Acidic and greasy side chains at a mixed surface of a bacterial Rad52/22 repair protein

The target is a bacterial Rad52/22 double-strand break repair protein, and the binder is a minibinder of 65 residues. The site poses a mixed chemical problem: greasy and aromatic patches lie among lysines, arginines and acids, so a binder must bury apolar surface while placing its charges opposite the right partners. All structures and binding effects described here come from computation, not from measurement.

Target sequence: MKFSKEVQEKLLAPFDESAVKFKPTVVRDGKALALAYVDARTILDRLDELVGVENWHDEYEVISPKQVVCKLTINGVTKSDAGEAQDSEKEPLKSAVSDSLKRAAVKFGIGRYLYRLPKTWCKYDSARSEFIETPDMKGGIVSTSKHESYKNVKKADSIEIKKDEADVPIPECASCGEKITNRVAIFSKKYYQKSLCMKCQASSMEEKEAVASQN

Starting binder sequence: MIFYFDDDDDDDDIFEKILSRLLKAAKRGDRRTAFFLFFSDDDDDDWDFLMHIDRNGKLVLRRIH

Predicted starting complex, target first:
Amino acid sequence: MKFSKEVQEKLLAPFDESAVKFKPTVVRDGKALALAYVDARTILDRLDELVGVENWHDEYEVISPKQVVCKLTINGVTKSDAGEAQDSEKEPLKSAVSDSLKRAAVKFGIGRYLYRLPKTWCKYDSARSEFIETPDMKGGIVSTSKHESYKNVKKADSIEIKKDEADVPIPECASCGEKITNRVAIFSKKYYQKSLCMKCQASSMEEKEAVASQN
Amino acid sequence: MIFYFDDDDDDDDIFEKILSRLLKAAKRGDRRTAFFLFFSDDDDDDWDFLMHIDRNGKLVLRRIH
């Protein structure tokens, strides 16, 4: 009842090769040990396709700034796993969330085969942080970016718009004066009635909750 | 409480300070502190979460549509 045989088979199915990416684990002598993975978005798309958007959900417990436990529920069945960011990561919570989701999904069979793939040393361009070649799913090696470096959208099209800043002031936090983006300012004005940076939003939150609880 | 994070303008120090305060609040059982976590990256609509302390004192993220 929880999972039909057809759904179970689809959960285990490999991803299309175009969705599989590779990242270096050890870089040495113009080569790197390639690790196969897929984006978190690819996991979410698989779930939407297999069971429908209403039949799954994810929730996360934050253990520390870089450690998270994902609870993934599919058709009423919950499995969980932990994820952890590396010390050097720019966005550790985001990385930990993605890692925990992928690991929890593996417990349902999604992407499990990727963990069984042998790690392969591949030519790697350390200066560009890009693989020159990657493993294929048949155990061979394929060259990357042969003609796809096309998408090197040089900033030849990044002509700066002349009439930009003259008429629109750069938003600043009303409390501390720090510059903030327009999206942050619009968001803050909507919920705090003034433009606040992240730190000042945090300070204002406790005051807003206290007022709400009085009435 | 509603927080807005932009990937392009994220400040790791501010974010970690907020997380540390929330983790301490969770250990105290203080459920009044809550944060919404919106990543405003134009390409990353998979990142809208509510961050709050649940009835069991755990700091949790729940996806928002």

On the target, helical Ala40, Arg41 and Leu44 lie near a second helix carrying Leu93, Lys94, Val97, Ser98 and Lys102. Strand residues Asp58 to Ser64 form an edge, and Phe187 and Tyr191 offer an aromatic patch. The starting binder meets the first two helices with an acidic loop (residues 40 to 46) and Trp47, the edge with strand 4, Pro65 and Leu93 with helix 1, and the aromatic patch with strand 1 and Phe38.

1. The first step makes two replacements in the binder's helix 1, D12P/E16V. Under D12P/E16V, the interface with the target is predicted to become stronger, and both are carried forward. Asp12 only grazes the target's Lys90, and Pro12 does the same. Glu16 has no steady contact, whereas Val16 packs on the target's Pro65. An apolar side chain probably suits that apolar neighbour better than a charged one, though the two replacements are not separated.

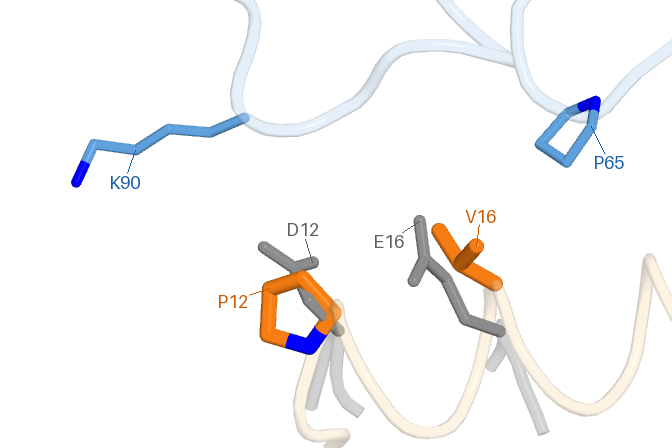
Close-up of D12P/E16V, with the old side chains in gray, the new ones in orange and the target's Pro65 and Lys90 in blue. Here and below, any dashes link polar atoms that lie close in one sampled model; the discussion ignores those that don't recur across predictions.

2. The second step is D45M, in the acidic loop. The predicted outcome of D45M is that it stabilizes the complex with the target, and it joins the working design. Asp45 forms a salt bridge with the target's Arg41. Met45 gives that up, packs on Ala40 and Leu44, and makes a hydrogen bond to Arg41 through its own backbone. The likely reason is that a long apolar side chain suits the greasy face of this helix, while neighbouring Asp46 still offers Arg41 a negative charge.

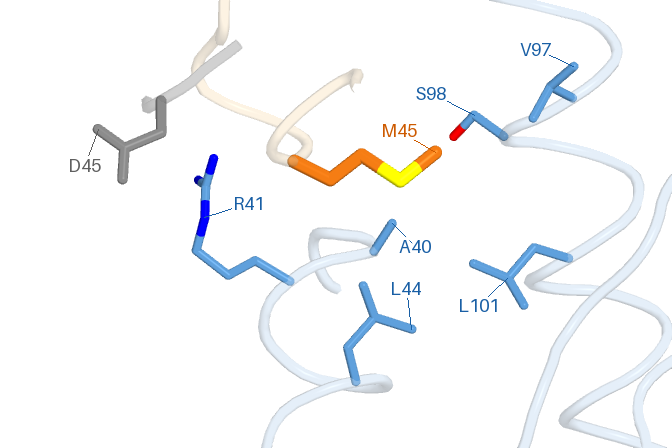
Close-up of D45M, with the old binder laid onto the new pose, near the target's Ala40, Arg41, Leu44, Val97, Ser98 and Leu101.

3. Next come three replacements, D9R/S20E/F39S. The modelled flag on D9R/S20E/F39S is a possible affinity gain, and all three are kept. Asp9, in a loop, has no steady contact; the side chain of Arg9 hydrogen-bonds to the backbone of the target's Lys179 and packs on Lys179, Ile180 and Thr181. Residue 20 merely brushes Pro65 before and after. Phe39 packs on Lys94, which Ser39 scarcely reaches. The new contacts of Arg9 may help, but the step cannot apportion credit.

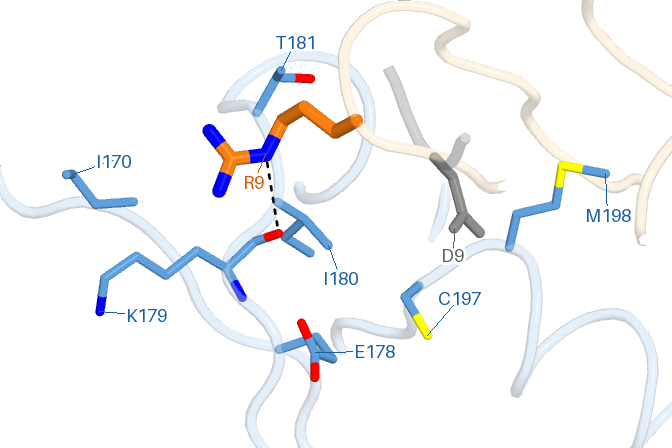
Close-up of D9R near the target's Ile170, Glu178, Lys179, Ile180, Thr181, Cys197 and Met198.

4. This step tests K58R, on strand 4. Applied to this binder, K58R is predicted to be neutral for binding the target, so Lys58 stays. Lys58 packs on the target's Glu61 and forms a salt bridge with it, with the like-charged Lys71 close by. Arg58 keeps the packing and the proximity to Lys71 but loses the salt bridge. Since the positive charge is conserved, a small effect is reasonable.

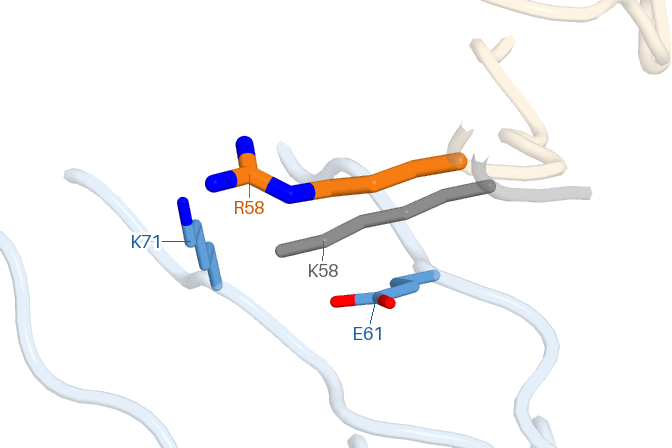
Close-up of K58R near the target's Glu61 and Lys71.

5. Three loop replacements are made together, D43P/D44E/D46P. The D43P/D44E/D46P variant is predicted to bind less strongly, and the working design is unchanged. Asp44 is densely connected: its backbone pairs with those of Ala40 and Arg41, and its side chain hydrogen-bonds to Ser98 and to the backbone of Ala40 and forms a salt bridge with Lys102. Glu44 keeps the side-chain bonds but loses the backbone pairing. Pro43 pairs with the backbone of Arg41 and packs on Asp39; Pro46 exchanges a salt bridge with Arg41 for packing on Arg41 and Leu44. Met45 also loses its packing on Ala40 and Leu44. The loop seems disturbed as a whole, and no single replacement can be blamed here.

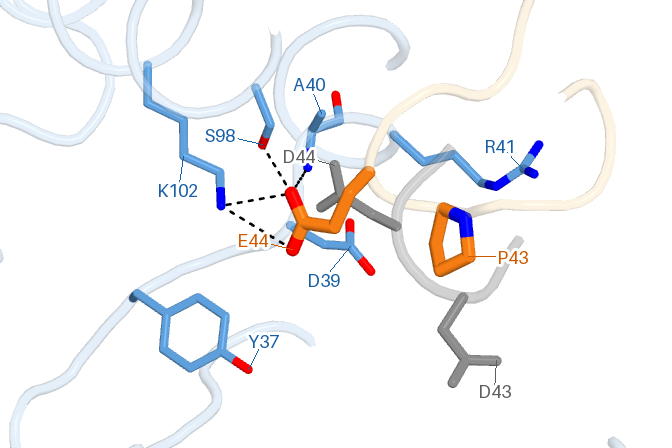
Close-up of D43P and D44E near the target's Tyr37, Asp39, Ala40, Arg41, Ser98 and Lys102.

6. Helix 1 now receives F15L/L19I/K27A. Under F15L/L19I/K27A, the interface with the target is expected to become stronger, and the set is carried forward. Phe15 packs on the target's Leu93 and Met198; Leu15 keeps only Leu93. Ile19 retains the contacts of Leu19 with Pro65 and Leu93, and residue 27 has no steady contact either way. Elsewhere, Trp47 and Leu61 now also pack on Leu93. Perhaps the smaller Leu15 leaves them room, but the three replacements are not isolated.

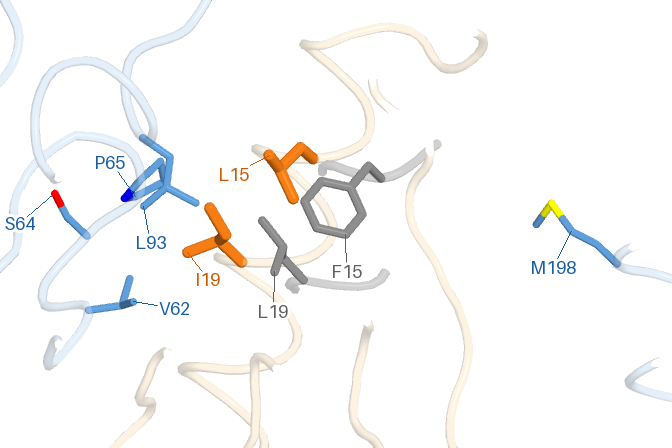
Close-up of F15L and L19I near the target's Val62, Ser64, Pro65, Leu93 and Met198.

7. D44E is now tried alone. The predicted outcome of D44E is that it destabilizes the complex with the target, so Asp44 stays. Glu44 keeps its bonds to Ser98 and to the backbone of Ala40, its salt bridge with Lys102 and its backbone pairing with Arg41. It loses the backbone pairing with Ala40, and its charge now lies close to the target's Asp39. Charge is conserved, so the extra length is the likely problem.

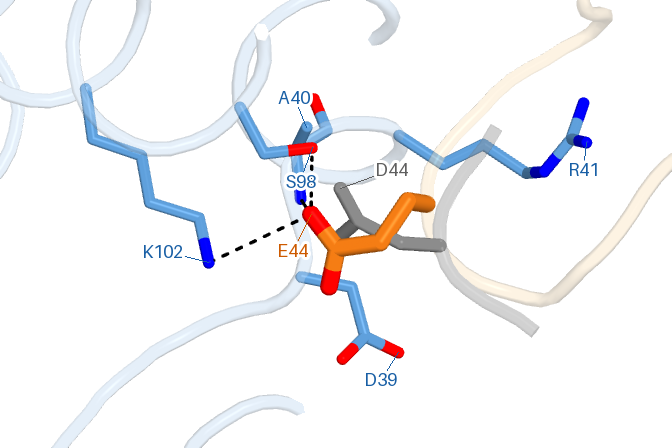
Close-up of D44E near the target's Asp39, Ala40, Arg41, Ser98 and Lys102.

8. D46P is likewise tried alone. The computed flag on D46P is a possible no-op for affinity, and Asp46 is retained. Asp46 forms a salt bridge with the target's Arg41; Pro46 packs on Arg41 and Leu44 instead. An ionic contact is exchanged for an apolar one, and the two appear roughly to balance.

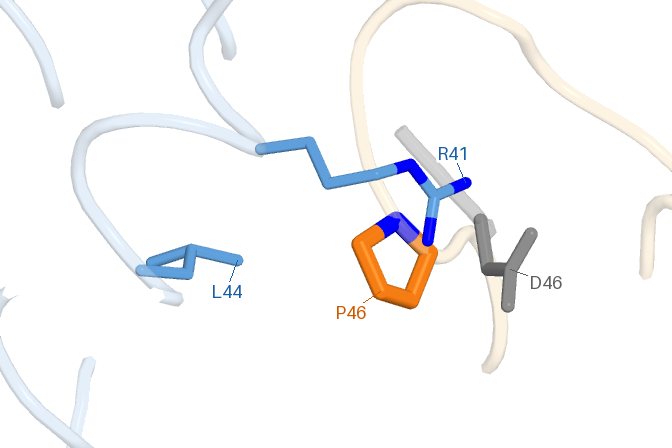
Close-up of D46P near the target's Arg41 and Leu44.

9. This step pairs D42S/D44E. Applied to this binder, D42S/D44E is predicted to be detrimental to binding the target, and it is not adopted. Asp42 forms a salt bridge with Lys94, though it also sits near the like-charged Glu91. Ser42 keeps only a hydrogen bond from its backbone to Arg41. Glu44 again loses the backbone pairing with Ala40. Loss of a negative charge opposite Lys94 may add to the cost of D44E, but the pair does not show how much.

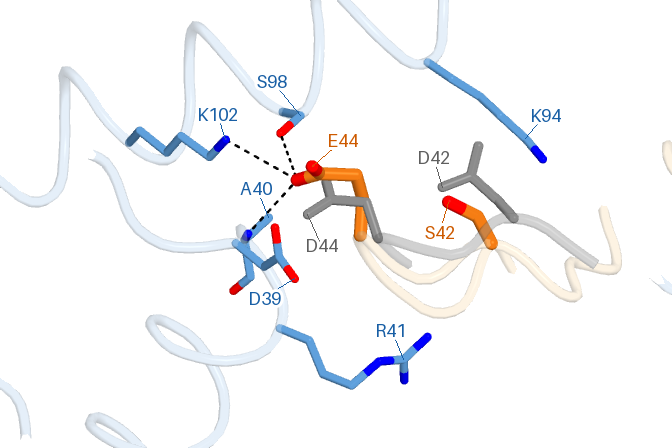
Close-up of D42S and D44E near the target's Asp39, Ala40, Arg41, Lys94, Ser98 and Lys102.

10. The same pair returns with a third replacement, as D42S/D44E/K58R. The D42S/D44E/K58R variant is predicted to bind less strongly, and the working design stands. Ser42 now only grazes Arg41, Glu44 again lacks the pairing with Ala40, and Arg58 packs on Glu61 without the salt bridge. As K58R alone is predicted to be neutral, the loss more likely lies with the loop pair.

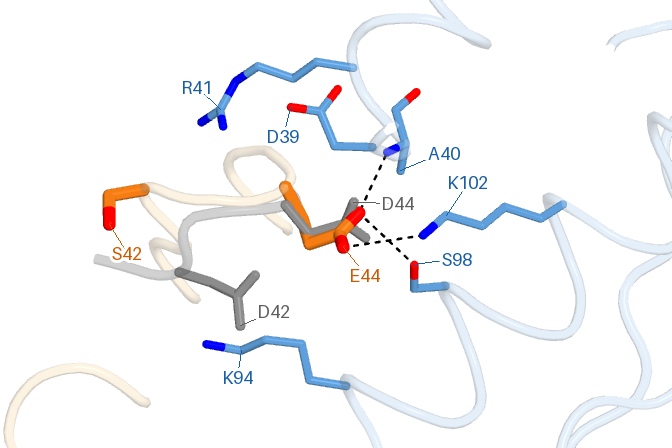
Close-up of D42S and D44E, in the variant that also carries K58R, near the target's Asp39, Ala40, Arg41, Lys94, Ser98 and Lys102.

11. Here the replacements are K24R/D43P/D46P. Under K24R/D43P/D46P, the interface with the target is predicted to become much weaker, and none is kept. Residue 24 has no steady contact before or after. Pro43 gains packing on Asp39 and backbone pairing with Arg41, but Asp42 loses its backbone bond to Arg41, and Asp44 loses its backbone pairing with Arg41 and its packing on Ala40. D46P alone is predicted to be neutral, so suspicion falls on stiff Pro43 or on the combination.

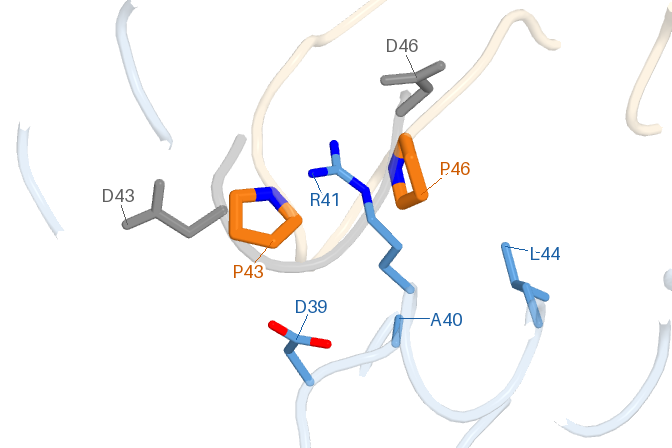
Close-up of D43P and D46P near the target's Asp39, Ala40, Arg41 and Leu44.

12. This step combines S39W/L61N/I64Q. The predicted outcome of S39W/L61N/I64Q is that it strongly destabilizes the complex with the target, and it is set aside. Trp39 replaces a hydrogen bond to Lys94 with packing on Leu93, Lys94 and Val97. Asn61 keeps the backbone pairing with Tyr60 but loses the packing of Leu61 on Tyr60, Val62 and Leu93. Gln64 loses only a faint touch on Lys190. Polar Asn61 in a greasy contact is a plausible cause, though not an isolated one.

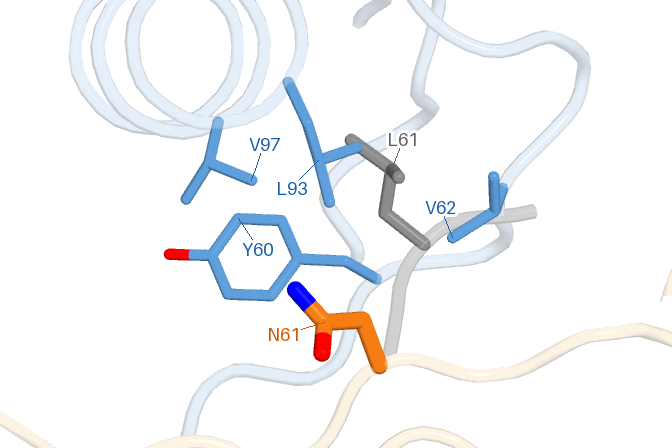
Close-up of L61N near the target's Tyr60, Val62, Leu93 and Val97.

13. N56D changes a loop residue of the binder. The modelled flag on N56D is a possible no-op for affinity, and Asn56 remains. Neither side chain has a steady contact with the target, which fits the result. Lys58 loses its salt bridge with Glu61 in this model, while Met45 gains packing on Arg41.

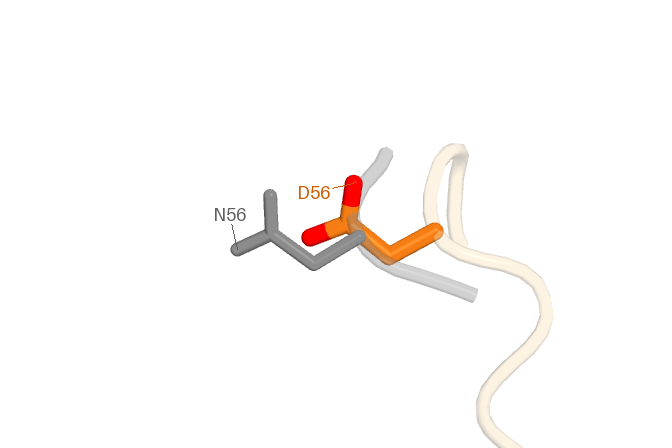
Close-up of N56D, with no target residue close enough to be drawn.

14. Three separate strands and loops are altered by I2L/W47Q/V60E. Applied to this binder, I2L/W47Q/V60E is predicted to be severely detrimental to binding the target, and it is not adopted. Leu2 gains packing on Phe187 and Tyr191 and a backbone hydrogen bond to Tyr192. Gln47, however, loses all the packing of Trp47 on Leu93, Lys94 and Val97, and Glu60 brings a negative charge close to the target's Glu59. The binder also shifts, and Asp42 loses its contacts with Arg41 and Lys94. Loss of the large aromatic ring is a likely contributor, but the shift prevents a clean assignment.

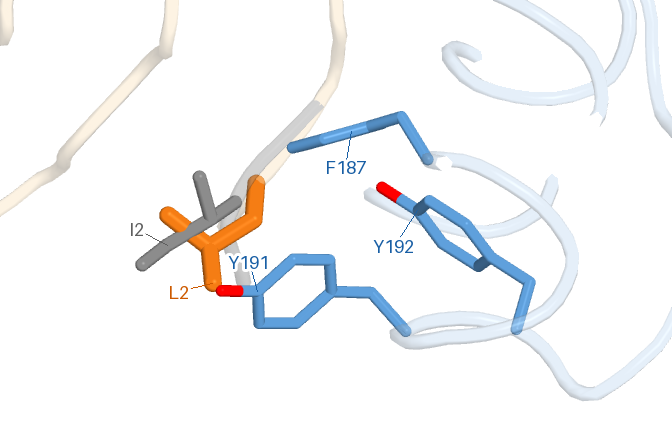
Close-up of I2L, with the old binder laid onto the new pose, near the target's Phe187, Tyr191 and Tyr192.

15. The replacements in this step are D43P/R55E. The D43P/R55E variant is predicted to bind far less strongly, and the working design is unchanged. Residue 55 has no steady contact in either form. Pro43 again packs on Asp39 and pairs with the backbone of Arg41, while Asp44 loses its backbone pairing with Ala40 and its packing there. A stiff proline may disturb its neighbour, although R55E is not tested separately.

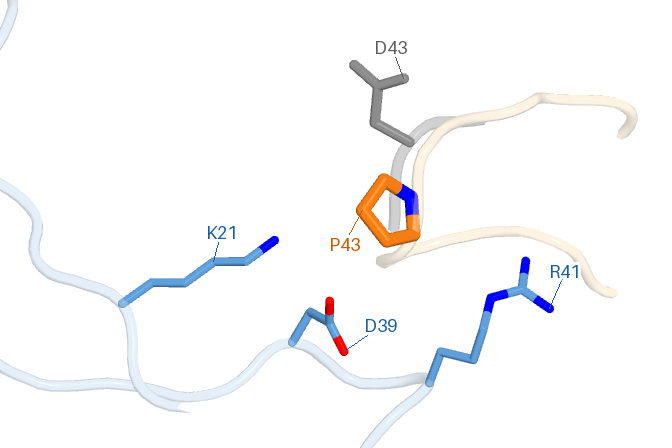
Close-up of D43P near the target's Lys21, Asp39 and Arg41.

The best design is therefore the one reached at step 6, carrying D9R, D12P, F15L, E16V, L19I, S20E, K27A, F39S and D45M. It is predicted to bind far better than the starting design.

Final binder sequence: MIFYFDDDRDDPDILVKIIERLLKAAARGDRRTAFFLFSSDDDDMDWDFLMHIDRNGKLVLRRIH

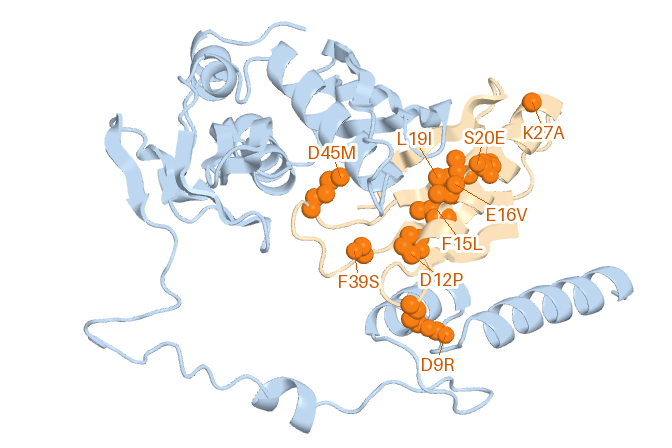
The whole final complex, with the target in pale blue, the binder in pale orange and the side chains that differ from the start as orange spheres.

What this target wants, as far as the predictions show, is an acidic loop set between greasy anchors. Position 44 favors Asp, which reaches Ser98 and Lys102 while its backbone pairs with Ala40 and Arg41; the longer Glu is disfavored even alone. Position 42 probably also favors Asp, opposite Lys94, though Ser there is tried only alongside D44E. Position 45 favors an apolar side chain against Ala40 and Leu44, whereas position 46 tolerates either Asp or Pro.

Around Leu93 and Pro65, the predictions favor modest apolar side chains at 15, 16 and 19, with Trp at 47 and Leu at 61, although these preferences all come from combined replacements. Position 58 needs a positive charge near Glu61, and Lys and Arg serve about equally. Arg9 arrives in a favorable set, but its contacts are not among the steady ones of the final model, so its value is uncertain.

The predictions advise against Pro at 43, which appears only in combinations that weaken binding. More tentatively, they advise against polar side chains at 47 and 61 and a negative charge at 60, beside Glu59.